# Nanobody substitutions against a Campylobacterota 3-hydroxyacyl-ACP dehydratase

Target sequence: MTNILTDGLYEIISLDKEAVELQLSDASHPVFKAHFENNPLLPGFLQLDIIAEILDKEVEAIINTKFMKPILPGMCIKYLLSKTKRGQRVQIFDRESNTVSDMRISWQDR

Starting nanobody: EVQLVESGGGLVQPGGSLRLSCAASGVTDPIIGMGWFRQAPGKGREFVATHRFVLADERTNYADSVKGRFTISRDNAGNSVYLQMNSLRAEDTAVYYCLFRAIRLRRNGETYDYWGQGTQVTVSS

Modelled complex:
Amino acid sequence: MTNILTDGLYEIISLDKEAVELQLSDASHPVFKAHFENNPLLPGFLQLDIIAEILDKEVEAIINTKFMKPILPGMCIKYLLSKTKRGQRVQIFDRESNTVSDMRISWQDR
Amino acid sequence: EVQLVESGGGLVQPGGSLRLSCAASGVTDPIIGMGWFRQAPGKGREFVATHRFVLADERTNYADSVKGRFTISRDNAGNSVYLQMNSLRAEDTAVYYCLFRAIRLRRNGETYDYWGQGTQVTVSS
């Protein structure tokens, strides 16, 4: 189920056991058109909303987040998921394999 | 062309066991789930078991009526799904359908299902 903010925001390019690659929309999408500081970017909460909706899960808690680089319209990004003792690590990389976000969260019970 | 090949159905006595198999070929999008449904004569199609596997997140669910007796499994490649049915009862008599769920690449998370043609399981003395 796609929420209003994520509708049309991305296309899934590839999906394997631990990673998903996304093509983000251009700047015409409402998330980017909402003139935010004249420099449109993908907000941190939407970075998690995207992967939550792909997994059909809900975030229970955000343990830690680090945002190294902004995620811009039209970017191709890769999510890499790995388990931690306390939950889930979510890393996001750009096309050049630079880390752009690194987050630790927990999911609600299934 | 997508093809789903089911096997393993048949006639069995109450208390017996059967193992259903379903193999998929020609699916080009990632498979993210597999399952079994059944339909008894004069009834609607009912859920039996599902196995979901997205990004190393694996979930298995069973209908209450089969818990502890039936086990869903798949091969490592994800091309085949199985249903081990133990302690069979007359009420398990039905046509059993396999399900493969795929996620459409270049879409916003859109999924779609492939259904098998069904295999008859009859539990009778």

The site on the dehydratase comprised a strand (Tyr10 to Leu15), the loop after it, a helix ending at Leu55, and nearby side chains including Val20 and Leu81. Residues are numbered sequentially along each chain, not by an antibody scheme. All structures and binding effects described here were computed, not measured.

In the starting nanobody, CDR2 placed its Leu55 among target Leu15, Glu18, Ala19, Val20, Leu55 and Leu81, while its Asp57 formed a salt bridge with target Lys57. CDR3 ran along the strand, making backbone hydrogen bonds to target Ile12, and Pro30 of CDR1 rested against target Leu15. Each step changed the binder and was compared with the best design so far.

## 1. Arg52Ser

Arg52Ser in CDR2 was predicted to be damaging. The arginine had hydrogen-bonded to the backbone of target Leu55, and with serine the nanobody could not be placed reliably. Serine was probably too short to reach the end of the helix.

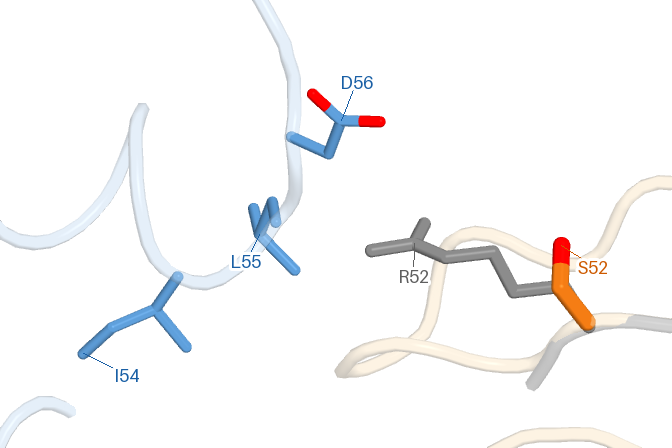
Arg52Ser overlaid on the earlier pose near target Ile54, Leu55 and Asp56, with the old side chain gray, the new one orange and target residues blue. Each close-up shows one of several predicted models, with close polar atoms joined by dashes; only those that persist from model to model count as bonds in the text.

## 2. Ile103Arg/Leu105Gly/Asn108Gly

Predicted binding was reduced by Ile103Arg/Leu105Gly/Asn108Gly in CDR3. Binder Ile103 had lain against target Ile12 and Leu15, and Leu105 against Ile13 and Ser14, while Asn108 only grazed the target. The variant's binding mode was uncertain. Losing two hydrophobic side chains along the strand was a plausible cause.

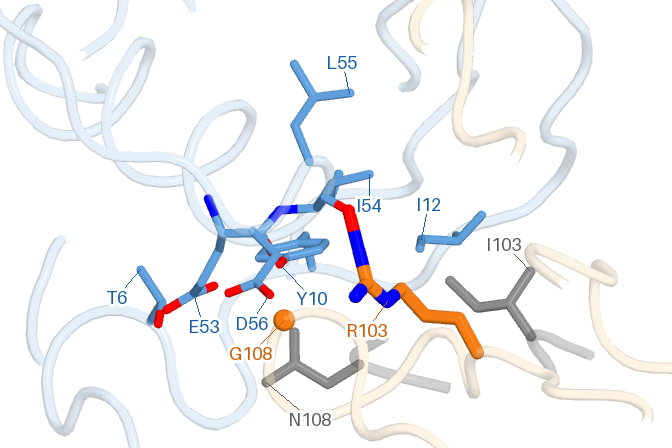
Ile103Arg and Asn108Gly with target Tyr10, Ile12 and Glu53 to Asp56.

## 3. Arg52Thr

Arg52Thr lowered predicted binding and left no dependable model of the complex. Like serine, threonine offers a hydroxyl close to the main chain, which seemed a poor replacement for arginine's long reach to the backbone of target Leu55.

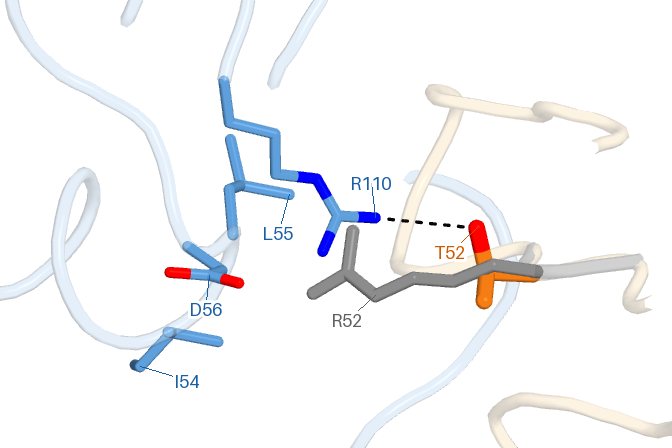
Arg52Thr beside target Ile54, Leu55, Asp56 and Arg110.

## 4. Ala56Asn/Gly109Leu

Ala56Asn/Gly109Leu was predicted to be advantageous and was carried forward. In CDR2, Asn56 kept alanine's backbone hydrogen bond with target Lys17 and also settled against that residue. In CDR3, Gly109 had only brushed target Ile12, whereas leucine reached Thr2 and the helix residues Glu53 and Ile54. Both substitutions enlarged the contact surface, so either could have supplied the gain.

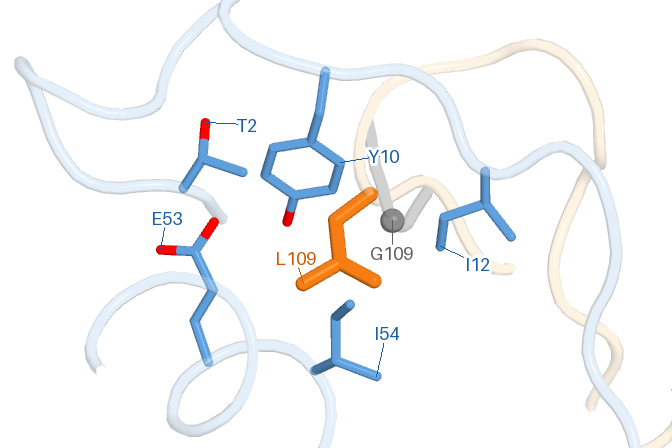
Gly109Leu among target Thr2, Tyr10, Ile12, Glu53 and Ile54.

## 5. Ile103Leu/Arg106Ser/Asn108His

Ile103Leu/Arg106Ser/Asn108His sharply reduced predicted binding. Leu103 made only glancing contact with target Ile12, and Ser106 kept the backbone bond to Ile12 but lacked arginine's contact with Ile13. Asn108, by now hydrogen-bonded to the backbone of target Gly8 and Tyr10, gave way to a histidine bonded to Tyr10 and Glu53. Binder Leu105 also lost contact with target Ile12, as did Asp57 with Lys57. The new bonds apparently could not offset a looser fit.

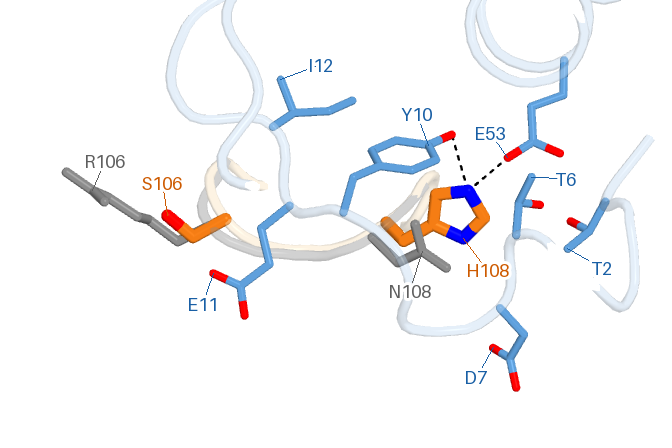
Asn108His and Arg106Ser near target Tyr10, Glu11, Ile12 and Glu53.

## 6. Leu55Phe/Arg106Ile/Arg107Ser

Leu55Phe/Arg106Ile/Arg107Ser was predicted to be severely damaging, and no credible arrangement of the complex emerged. The substitutions affected both the CDR2 leucine in its largely hydrophobic pocket and the CDR3 residues bonded to the backbone of target Ile12. Their separate effects could not be distinguished.

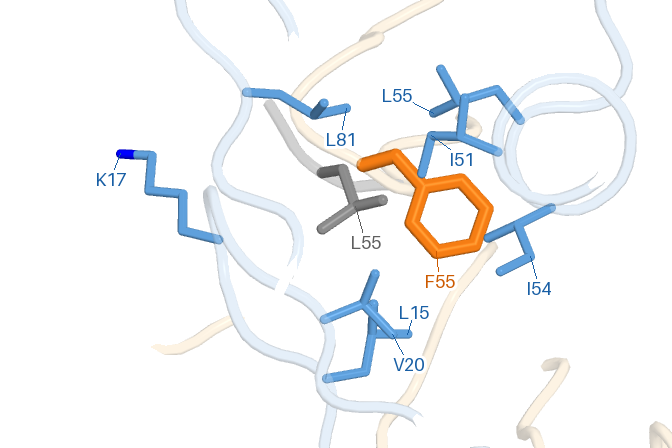
Leu55Phe superimposed on the earlier pose among target Leu15, Val20, Ile51, Leu55 and Leu81.

## 7. Arg52Lys/Arg104Ile/Leu109Gly

With Arg52Lys/Arg104Ile/Leu109Gly, predicted binding fell. Lys52 formed a salt bridge with target Asp56 in place of arginine's hydrogen bonds to the backbone of Ile54 and Leu55. Gly109 gave up leucine's contacts with target Thr2, Glu53 and Ile54, and neither residue at 104 engaged the target consistently. Binder Asn108 gained contact with target Tyr10, while Asp57 no longer lay against Lys57. A weaker hold on the helix was a likely explanation.

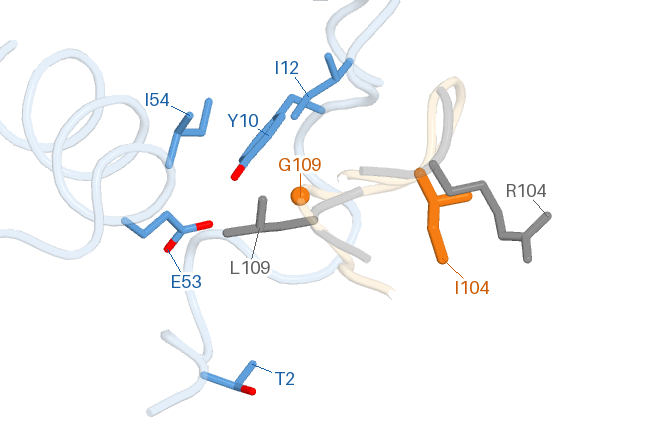
Leu109Gly and Arg104Ile with target Thr2, Tyr10, Ile12, Glu53 and Ile54.

## 8. Met34Val

Met34Val in CDR1 improved predicted binding and joined the best design so far. Neither side chain made lasting contact with the target, but binder Ile103 regained its contact with target Leu15. The smaller, branched valine may have altered how the loops were supported, although the contacts did not establish a mechanism.

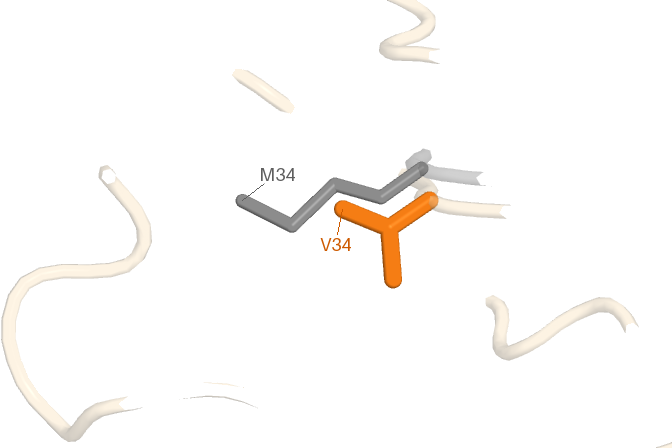
Met34Val, with no target residue near enough to be drawn.

## 9. Gly33Ala/Arg104Ile/Arg106Gly

Gly33Ala/Arg104Ile/Arg106Gly was predicted to be advantageous, and all three were retained. Binder positions 33 and 104 had no persistent target contact before or after. Gly106 lost arginine's contact with target Ile13 but preserved the backbone bond to Ile12, which needs no side chain. Elsewhere, binder Arg59 gained a salt bridge with target Asp56. The benefit may have been indirect and could not be assigned to one substitution.

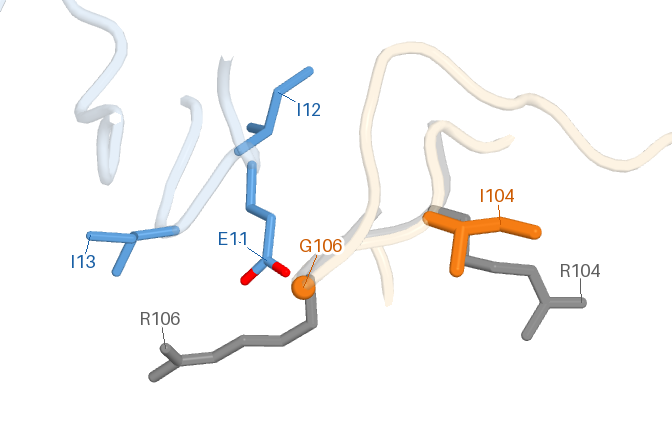
Arg106Gly and Arg104Ile alongside target Glu11, Ile12 and Ile13.

## 10. Phe53Ser/Arg101Lys

Phe53Ser/Arg101Lys was tolerated, with predicted binding essentially unchanged, and was not kept. Neither position, in CDR2 and CDR3 respectively, engaged the target consistently in either design. Binder Arg59 was no longer close to the like charge of target Lys57, but this brought no evident benefit.

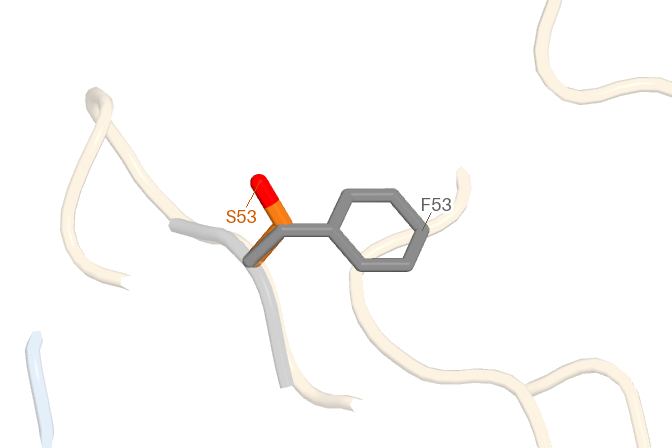
Phe53Ser, with no target residue within drawing range.

## 11. Asn56Glu/Leu105Val

Predicted binding was greatly reduced by Asn56Glu/Leu105Val. Glu56 kept asparagine's contacts with target Lys17, but the shorter Val105 touched Ile13 instead of Ile12 and Ser14. Binder Leu55 lost contact with target Glu18, and binder Arg59 lost its salt bridge to target Asp56 while approaching the positive Arg110. Poorer coverage of the strand and less favorable charge pairing may both have contributed.

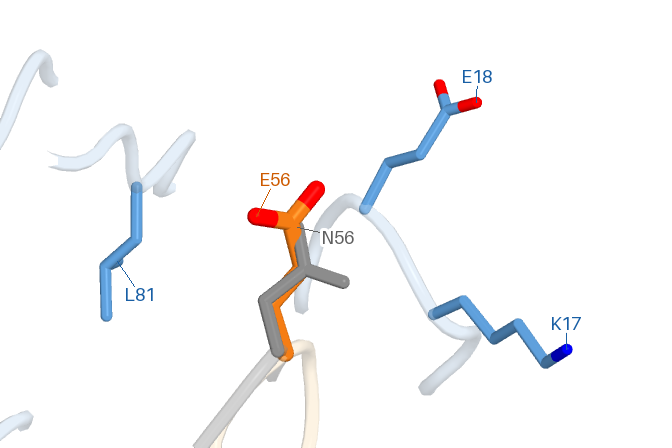
Asn56Glu near target Lys17, Glu18 and Leu81.

## 12. Gly106Lys

Gly106Lys alone was predicted to be highly damaging. Glycine had made a backbone hydrogen bond with target Ile12, whereas the lysine variant had no well-defined placement. Earlier designs had made that bond with arginine here, so size or charge alone did not explain the result. The loop may have come to depend on glycine's flexibility after the other changes in step 9.

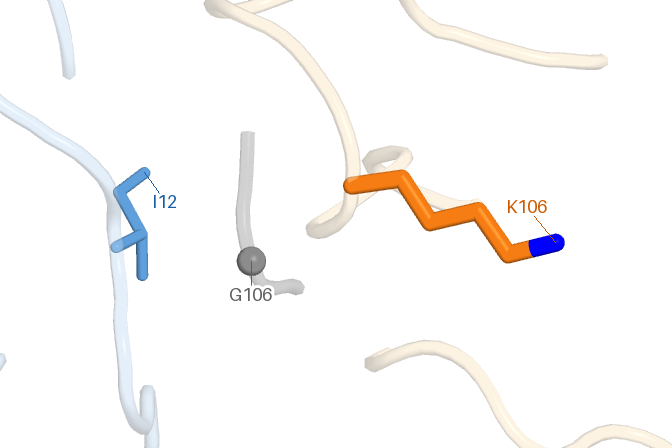
Gly106Lys next to target Ile12.

## 13. Arg52Pro/Asp57Ile/Asn108Asp

Arg52Pro/Asp57Ile/Asn108Asp caused a large drop in predicted binding, and the nanobody's position became uncertain. Proline could not reproduce arginine's bond to the backbone of target Ile54, nor isoleucine the salt bridge to target Lys57. Aspartate lacks the amide donor that Asn108 probably offered the backbone of target Gly8 and Tyr10. Any of these losses could have mattered.

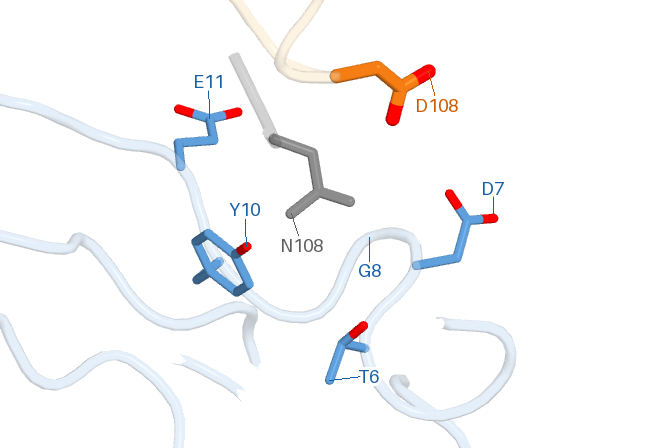
Asn108Asp laid onto the earlier pose beside target Thr6, Asp7, Gly8, Tyr10 and Glu11.

## 14. Asp57Glu/Arg107Asn

Asp57Glu/Arg107Asn was predicted to be damaging. Asn107 preserved the backbone bond with target Ile12. Glu57 kept its negative charge but left target Lys57, lying against target Leu55 and hydrogen-bonding to Gln88 instead. Binder Arg59 also lost its bond to the backbone of target Leu55. Aspartate's shorter reach appeared to suit the salt bridge, although the substitution at 107 could have shared responsibility.

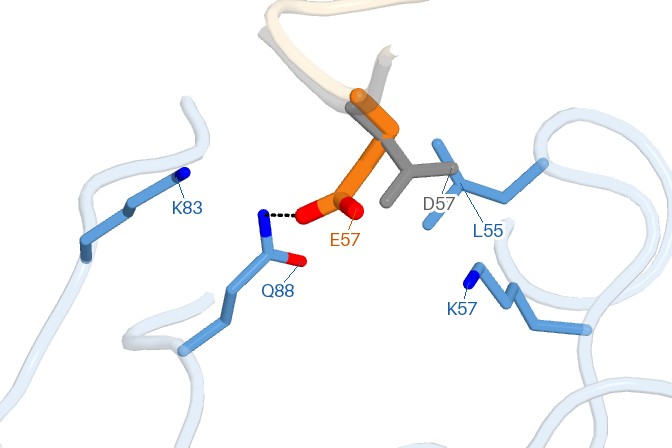
Asp57Glu among target Leu55, Lys57, Lys83 and Gln88.

## 15. Leu55Lys

Leu55Lys greatly reduced predicted binding and gave no trustworthy structure for the complex. The binder's leucine had nestled among target Leu15, Ala19, Val20, Leu55 and Leu81. Burying a charge among these nonpolar side chains would be costly, which probably accounted for the loss.

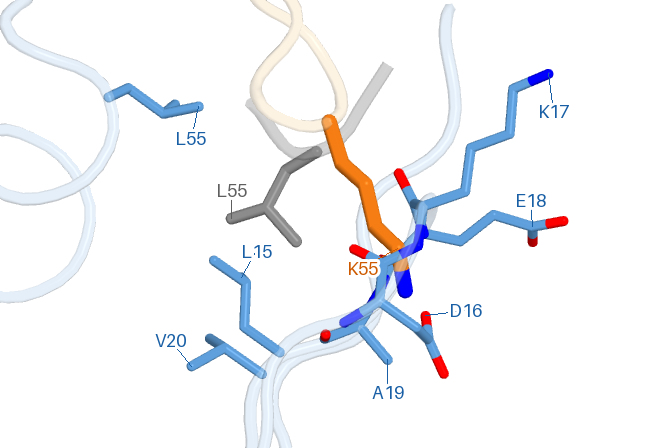
Leu55Lys overlaid on the earlier pose near target Leu15 to Val20 and Leu55.

## 16. Leu55Phe

On its own, Leu55Phe was predicted to be damaging. The ring stayed in the pocket and reached target Ile51, but lost leucine's contact with Leu15. The salt bridge between binder Arg59 and target Asp56 also disappeared. Hydrophobicity was apparently not enough, and the larger, flat side chain may have shifted CDR2.

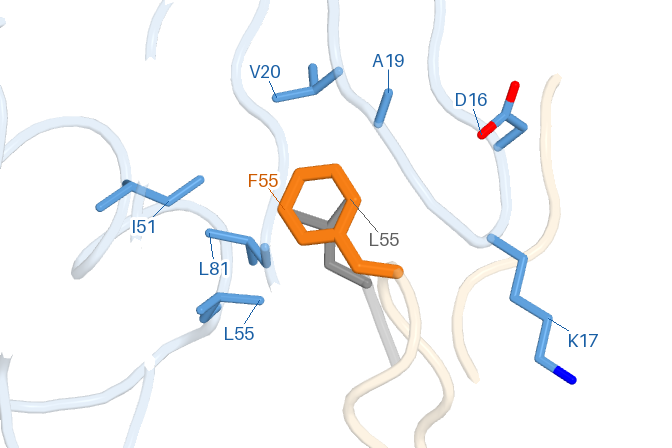
Leu55Phe among target Ala19, Val20, Ile51, Leu55 and Leu81.

## 17. Pro30Lys/Asp57Arg/Ile103Asn

Predicted binding fell steeply with Pro30Lys/Asp57Arg/Ile103Asn, and the complex could not be modelled with confidence. Charged or polar residues replaced Pro30 and Ile103, which had both touched target Leu15, while Arg57 put a positive charge where aspartate had paired with target Lys57. Each was a plausible chemical mismatch, but none was tested alone.

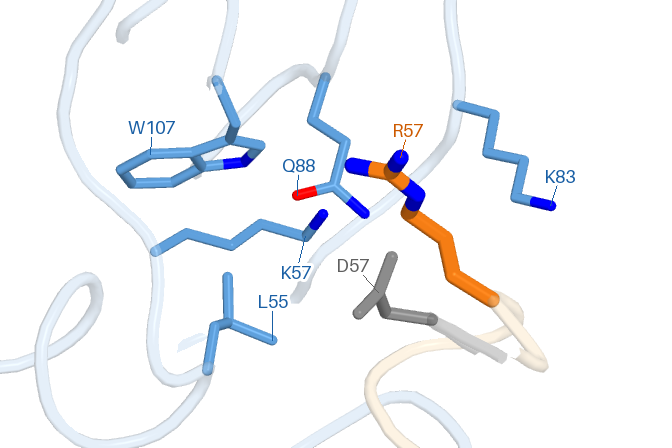
Asp57Arg superimposed on the earlier pose near target Leu55, Lys57, Lys83, Gln88 and Trp107.

## 18. Gly106Arg/Arg107Lys/Asn108Thr

Gly106Arg/Arg107Lys/Asn108Thr reduced predicted binding. Both backbone bonds to target Ile12 survived, and Arg106 added contact with Ile13. Thr108 lay against target Tyr10 and bonded to its backbone, but lacked asparagine's bond to Gly8. Binder Ile103 also lost contact with target Leu15. These losses may have outweighed the new contacts.

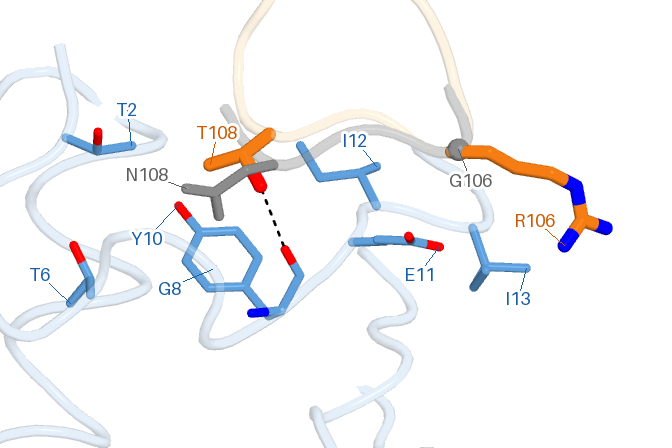
Asn108Thr and Gly106Arg near target Gly8, Tyr10, Glu11, Ile12 and Ile13.

## The best design and what the target wants

The best design overall came from step 9 and carried Gly33Ala/Met34Val/Ala56Asn/Arg104Ile/Arg106Gly/Gly109Leu. Its predicted binding was greatly improved over the starting nanobody, with moderate confidence in the modelled interface.

Final nanobody: EVQLVESGGGLVQPGGSLRLSCAASGVTDPIIAVGWFRQAPGKGREFVATHRFVLNDERTNYADSVKGRFTISRDNAGNSVYLQMNSLRAEDTAVYYCLFRAIILGRNLETYDYWGQGTQVTVSS

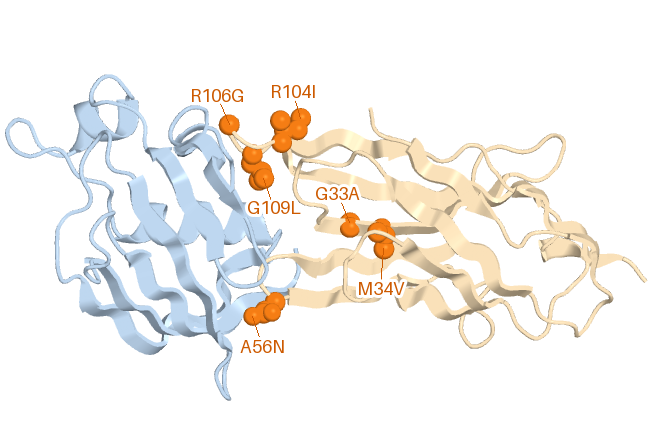
The whole final complex, with the target pale blue, the binder pale orange and side chains that differ from the start as orange spheres.

In CDR2, the predictions favored leucine at binder position 55, filling the pocket around target Leu15, Val20, Leu55 and Leu81. Polar contacts surrounded it: Arg52 reached the helix backbone, Asn56 lay against target Lys17, Asp57 paired with target Lys57, and Arg59 formed salt bridges with target Asp56 and Asp109.

In CDR3, they favored backbone hydrogen bonds from positions 106 and 107 to target Ile12, with glycine at 106 in the final loop and an asparagine at 108 reaching target Gly8 and Tyr10. Aliphatic Ile103 and Leu105 covered the strand, assisted by Pro30 of CDR1, while Leu109 met the helix. Much of this evidence came from combined substitutions. Away from the interface, valine was preferred to methionine at 34.

The clearest things to avoid, according to the predictions, were lysine or phenylalanine at binder position 55, short side chains at 52, and lysine at 106 in the final loop. Combinations that broke the salt bridge to target Lys57 or put polar residues at binder position 103 were also disfavored.